The starting design is a 63-residue, three-helix minibinder that sits against a DUF551 domain-containing protein from Eubacterium.

Target sequence: MPVQIDMKMPESCEACPFPSYGSHGIFCAAMKRYADIPEDEIWERRADDCPLVETEDRNWHVMADGDLPQKEDQYLVTISANGFVEVLKGFWKHGRMDFINEDGCYFDDLNLVATAWMKWPEPWEGAEK

Starting binder: SRSPKYIQVVREAARYQLGEFGIEYSPEKEDALVAEVLRRFPKPIPPAEIRRFLRQLLREAQQ

Here is the predicted structure of the unmutated complex.
Amino acid sequence: MPVQIDMKMPESCEACPFPSYGSHGIFCAAMKRYADIPEDEIWERRADDCPLVETEDRNWHVMADGDLPQKEDQYLVTISANGFVEVLKGFWKHGRMDFINEDGCYFDDLNLVATAWMKWPEPWEGAEK
Amino acid sequence: SRSPKYIQVVREAARYQLGEFGIEYSPEKEDALVAEVLRRFPKPIPPAEIRRFLRQLLREAQQ
């Protein structure tokens, strides 16, 4: 099982925290071996065998930043309610700049403060077999 | 807190709340409500909190 790290994809091995200089070139701690990159190219790119992969974007869009959904659609929504924080599903409505639940009730009318939203995940690709 | 996107969200919330209270739209009223939100909340807040504040403000103005 791979692990995930909260960092931006480095643009080059020089910008990355894992590589270091070793006796045979650039040693990458993430691979526990020497990376396939010449020392003089570490400022320009990542190694050809770099193991880092950007994960699916699970970024919450913070509504206080003015980052609101662009489409009226279903989303995962972080709500705050009287000291509780929960994730609910909600359907975005442009007119009120708010979400409705499955019964058509606006979160605002339920005293739920929508604070962030996330794209509804895509179905598992394996189901198409 | 002063991003164009955030200011537009505040402005849209103000326009919505004026409509909910049956108040005839005017640019001056919208601007005043936006200014009050920004004065009261120097840091950005979610739209739900903007609407709550505006409702309270408009209710008090009608008393």

Binder helix 1 lays Lys5, Val9, Glu12 and Tyr16 across target Gly66, Leu68, Gly95, Arg96 and Met97. Binder Pro44 and Pro46 through Glu49, leading into helix 3, cover target Met63, Ala64, Val113 and Thr115. In that helix, Arg51 hydrogen-bonds to the target backbone at Arg96 and Met97 and forms salt bridges with target Asp98 and Asp108, the latter shared with binder Arg55. All structures and outcomes here come from computation rather than measurement. Each trial mutates the working design, the best so far.

If the binder takes on Y16F/I45L/E49Q, its engagement with the target will likely be preserved. Binder Phe16 still rests on target Arg96, though no longer on Gly95. Binder Leu45 only grazes target Ala64, as isoleucine does, and Gln49 keeps the contact with target Val113. Neither the hydroxyl at 16 nor the charge at 49 seems essential. The working design stays unchanged.

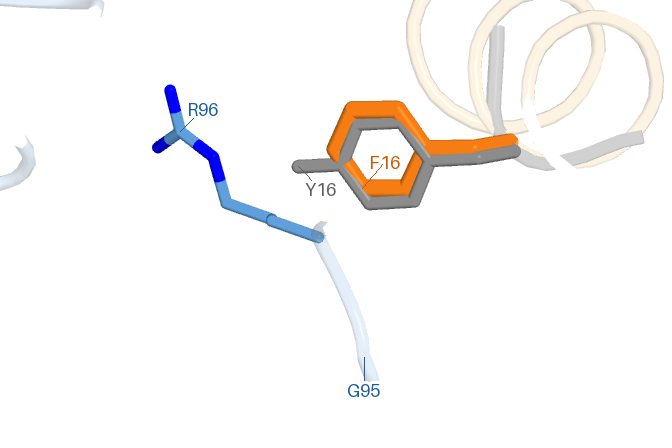
Y16F beside target Gly95 and Arg96, with the old side chain gray, the new one orange and target residues blue. In every panel, a dashed line is a polar contact in that particular model; some don't hold up in repeat predictions, and the text doesn't count them.

The next change is K5V/R51D/R55I, and the predicted hold is far looser, with no reliable placement of the binder. Both binder arginines that pair with target Asp108 are replaced, as is the lysine on target Gly66. An aspartate facing the target's acidic patch plausibly adds repulsion, though the mutations cannot be separated.

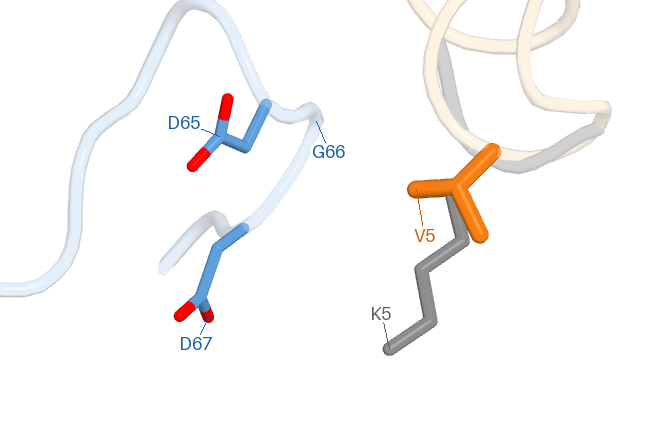
K5V, overlaid on the earlier pose, near target Asp65, Gly66 and Asp67.

Under A13L/E49I/R51E, predicted affinity drops sharply and the binding arrangement becomes uncertain. Leucine adds bulk where binder Ala13 skims target Met97, and isoleucine replaces the glutamate on target Val113. Binder position 51 again turns acidic, probably a poor match for target Asp98 and Asp108.

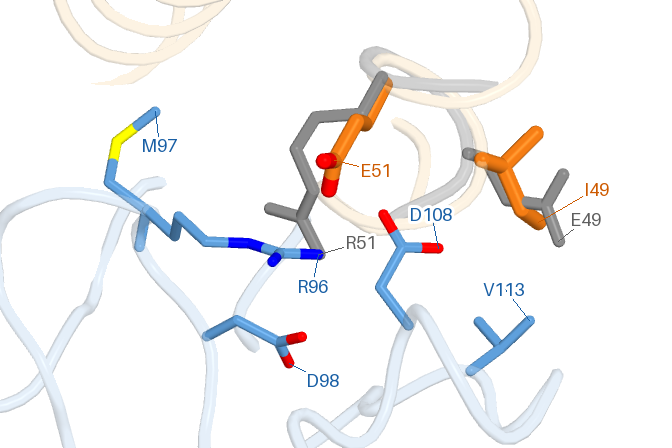
R51E/E49I, overlaid on the earlier pose, with target Arg96, Asp98, Asp108 and Val113.

Relative to the working design, I45W/P46W/R52N is predicted to make a much poorer binder, one that cannot be placed with confidence. Binder Ile45 and Arg52 start with only marginal contacts, while Pro46 lies on target Val113 and Thr115. Two tryptophans may crowd this loop, and losing proline may loosen its shape.

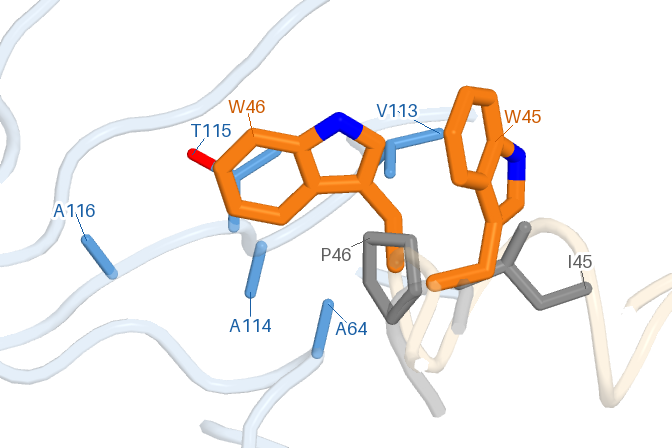
P46W/I45W, overlaid on the earlier pose, near target Ala64, Val113 and Thr115.

The expected effect of Y6R/A13K/R51K is greatly reduced engagement. No dependable complex emerges. Positive charges arrive where binder Tyr6 brushes the target's Ala64 to Gly66 stretch and Ala13 brushes its Met97. Lysine keeps the charge at binder position 51 but lacks arginine's guanidinium group, so it may be unable to serve several partners at once.

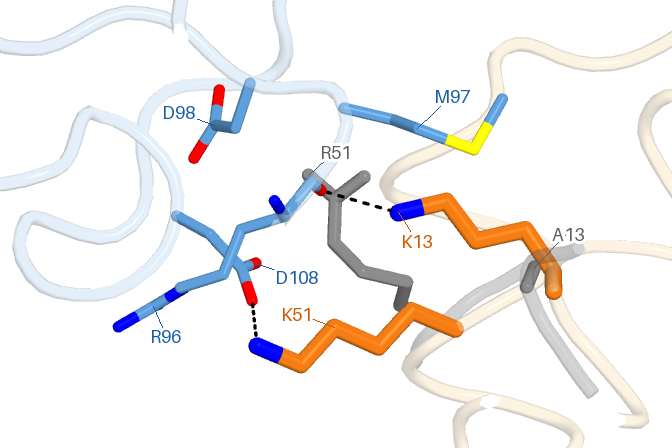
R51K/A13K with target Arg96, Met97, Asp98 and Asp108.

If the binder takes on Y6L/E12D, its engagement will likely be severely impaired. Binder Tyr6 has little contact to lose, and aspartate shortens the side chain that lies on target Met97. Aspartate also suits helices less well than glutamate, but without a trustworthy bound structure, contacts cannot explain so large a loss.

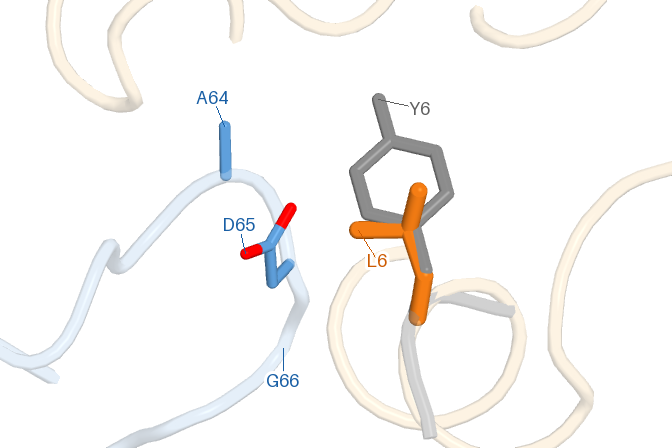
Y6L, overlaid on the earlier pose, beside target Ala64, Asp65 and Gly66.

With V9M/E12Y/K43R, the modelled hold is tighter. Binder Met9 covers target Gly66, Leu68 and Met97, as valine does. Tyr12 keeps glutamate's contact with target Met97, adds packing on target Gly95, and hydrogen-bonds to the target backbone at His94 and Gly95. Binder position 43 makes no lasting contact either way. Tyrosine's pairing of a flat ring with a hydroxyl is an attractive explanation, although flexible methionine may also fit better. All three mutations enter the working design.

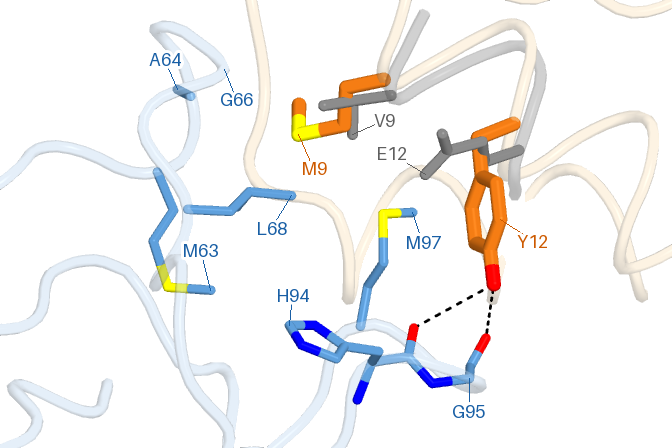
V9M/E12Y with target Gly66, Leu68, His94, Gly95 and Met97.

Under Q8E/V34A/P44G, computed affinity goes up. Binder positions 8 and 34 have no stable target contact before or after, and Gly44 gives up most of proline's contact with target Ala64. Elsewhere, binder Ser3 gains a hydrogen bond to the backbone of target Asp65, binder Tyr6 settles on target Asp65 and Gly66, and binder Pro46 leaves target Thr115. The benefit may come from a shift in seating. These mutations are carried forward.

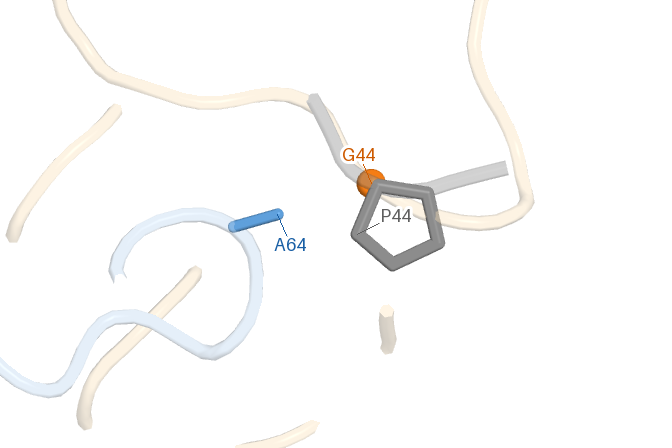
P44G beside target Ala64.

Relative to this working design, R2P/Q17E makes a better predicted binder and is also kept. Neither position holds on to the target, before or after. Binder Pro46 regains target Val113 and Thr115, while binder Ser3 loses its hydrogen bond and Tyr6 some packing. Binder Arg51 now lies near the similarly charged target Arg96. These mixed changes do not clearly explain the gain.

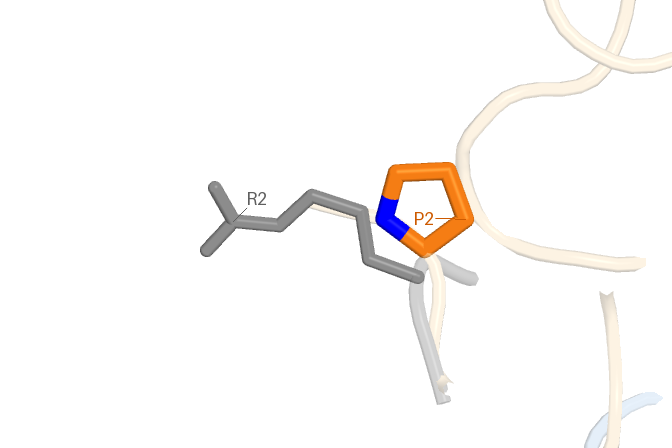
R2P, with no target residue close enough to be drawn.

If the binder takes on Y12N/E49I, its engagement will likely be much weaker, and its position on the target becomes unclear. Asparagine lacks the ring and reach with which binder Tyr12 meets target His94, Gly95 and Met97. That loss is a plausible cause, but binder Ile49, replacing the glutamate on target Val113, may contribute.

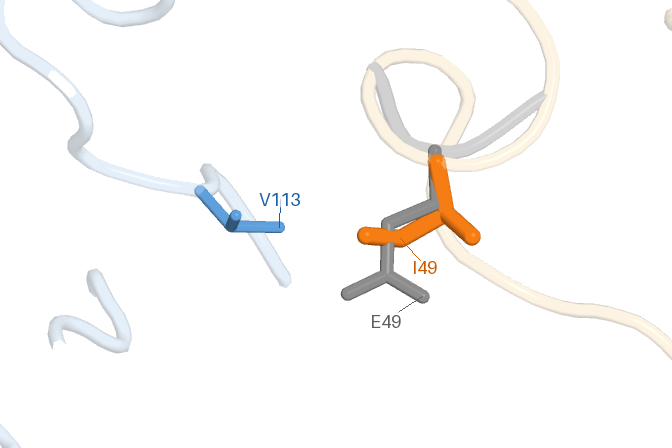
E49I, overlaid on the earlier pose, beside target Val113.

The next trial is K5R/M9F/Y16D, and the predicted hold is far looser, with no reliable complex. Arginine replaces the lysine on target Gly66. A rigid phenylalanine may not fit where binder Met9 lies against target Leu68 and Met97, and aspartate removes the ring that covers target Gly95 and Arg96.

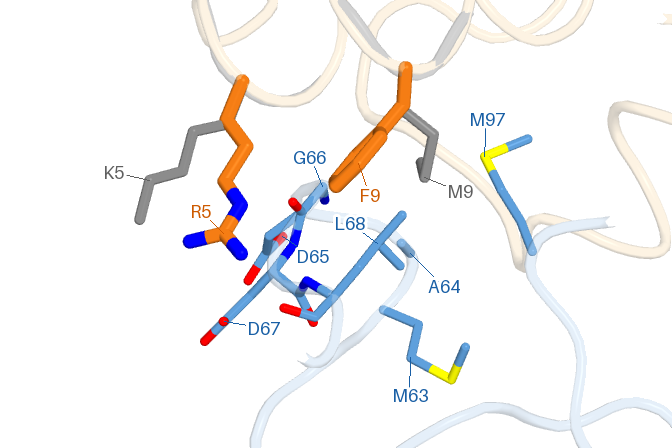
M9F/K5R, overlaid on the earlier pose, with target Gly66, Asp67, Leu68 and Met97.

Under M9G/A13V/E24P, expected affinity falls steeply and no convincing arrangement is found. Glycine removes the binder side chain covering target Gly66, Leu68 and Met97. Both it and Val13, at a position that skims target Met97, may destabilize helix 1, while binder Pro24 could distort a loop away from the interface.

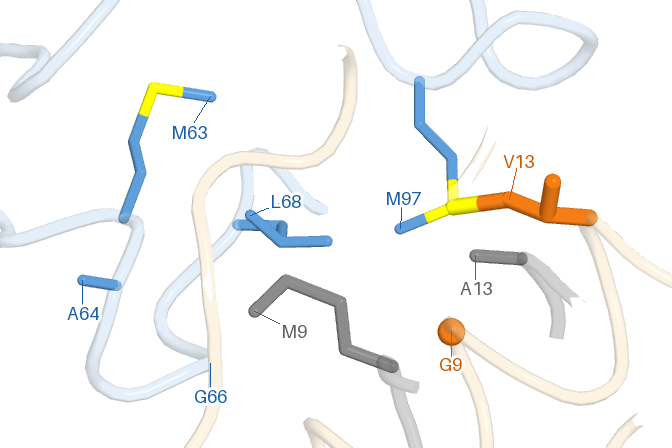
M9G/A13V with target Gly66, Leu68 and Met97.

Relative to the working design, Y12T/R52E gives a poorer predicted binder. Binder Thr12 still touches target Met97 but loses the backbone hydrogen bonds and the packing on target Gly95. Binder Arg52 by now forms a salt bridge with target Asp108, whereas Glu52 makes no lasting contact. Binder Arg51 recovers bonds to target Met97 and Asp98, apparently too little to compensate.

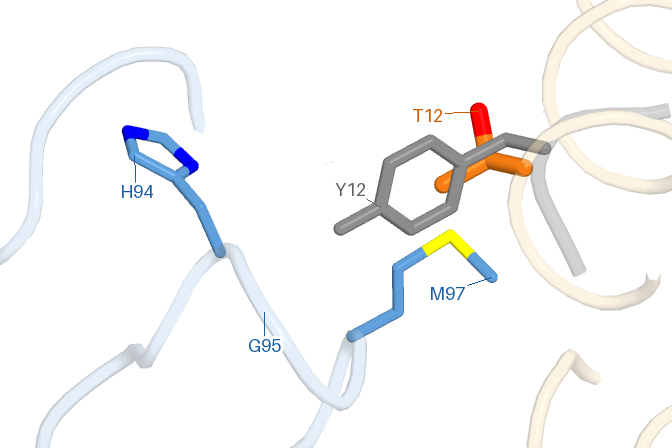
Y12T with target His94, Gly95 and Met97.

The computed effect of M9Q/I45K is greatly reduced engagement. Binder Gln9 touches target Gly66, Leu68 and Met97 just as methionine does, and Lys45, like isoleucine, only grazes target Met63 and Ala64. The contacts alone therefore do not explain the loss. Burying a polar amide against nonpolar side chains may be costly, as may replacing a hydrophobic loop residue with a charged one.

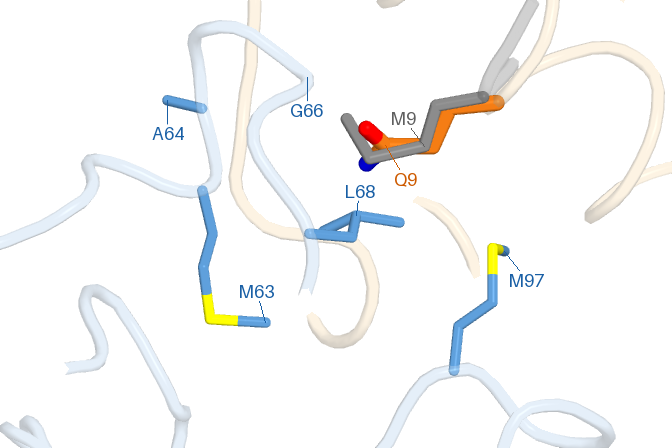
M9Q with target Gly66, Leu68 and Met97.

If the binder takes on P47L/E49Q/R51F, its engagement will likely be badly impaired, leaving no well-defined complex. In the working design, binder Pro47 nestles against target Met63, Leu68 and Met97, and Arg51 pairs with target Asp108. Leucine changes the shape of the first contact, and phenylalanine cannot make the second. Since Gln49 is tolerated beside target Val113 in the first trial, the other two are likelier causes.

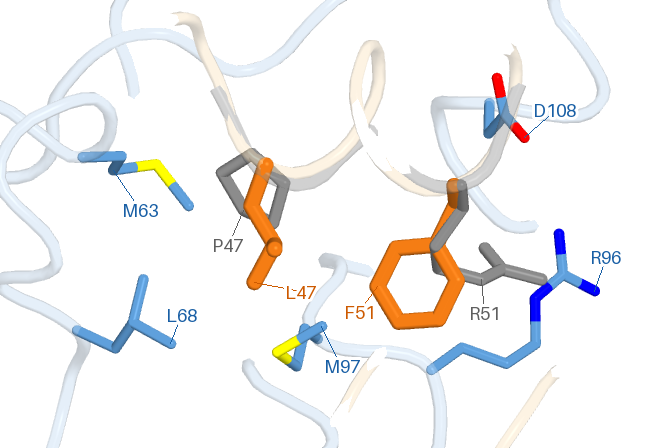
P47L/R51F, overlaid on the earlier pose, with target Met63, Leu68, Met97 and Asp108.

With Y12E/E49D, the modelled hold is looser. Restoring binder Glu12 keeps the contact with target Met97 but forfeits those with His94 and Gly95, and the shorter binder Asp49 scarcely reaches target Val113. This agrees with a useful role for tyrosine, without isolating it.

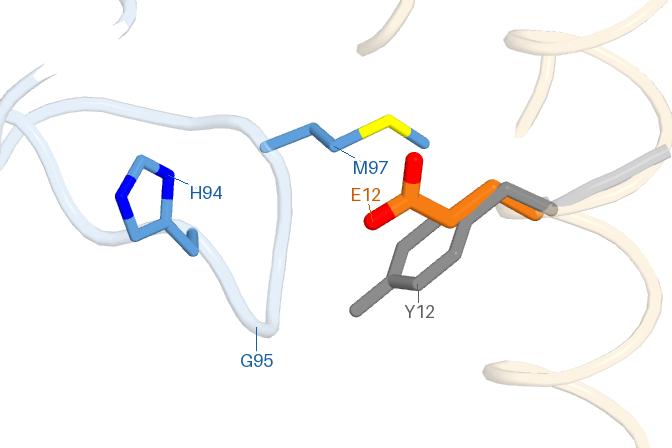
Y12E with target His94, Gly95 and Met97.

Under K5R/R40N, predicted affinity holds steady. Binder Arg5 keeps lysine's contact with target Gly66 and adds packing and a salt bridge with target Asp67, while binder position 40 remains out of steady contact. Competition from water may make the new bridge worth little. The result also points to M9F or Y16D as the trouble in the earlier K5R trial. The working design is unchanged.

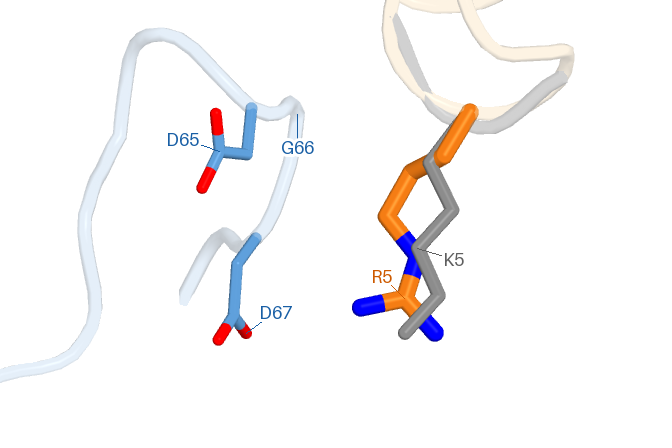
K5R with target Asp65, Gly66 and Asp67.

The best design overall carries R2P/Q8E/V9M/E12Y/Q17E/V34A/K43R/P44G. It is predicted to bind far better than the start, and its interface is modelled with confidence.

Final sequence: SPSPKYIEMVRYAARYELGEFGIEYSPEKEDALAAEVLRRFPRGIPPAEIRRFLRQLLREAQQ

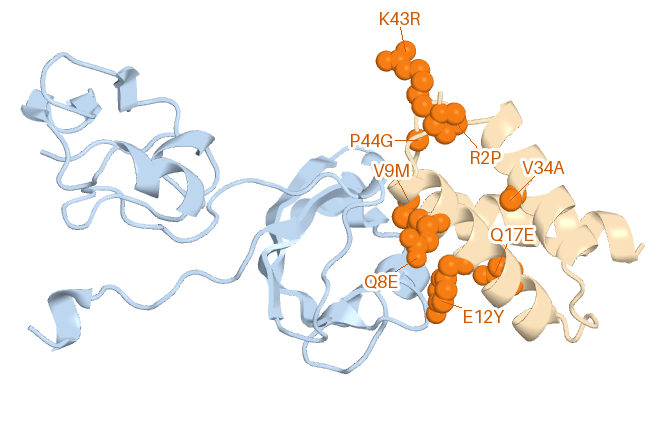
The final complex, with the target pale blue, the binder pale orange and side chains that differ from the start as orange spheres.

Along binder helix 1, the predictions favor a flexible, nonpolar Met9 over target Gly66, Leu68 and Met97, and a Tyr12 that both covers target Met97 and reaches the backbone of His94 and Gly95. They also favor an aromatic ring at binder position 16 against target Arg96, while position 5 accepts lysine or arginine. Around helix 3, they favor binder Pro46 on target Val113 and Thr115, Pro47 on target Met63, Leu68 and Met97, and glutamate or glutamine at 49 beside target Val113. Binder Arg51, Arg52 and Arg55 supply positive charge around target Asp108.

The predictions disfavor designs that replace Arg51, even with lysine, put acids at 51 or 52, load the loop at 45 and 46 with bulky rings, give up Tyr12, or place glycine, glutamine or phenylalanine at 9. Because every trial combines mutations, each of these single-position preferences remains an inference.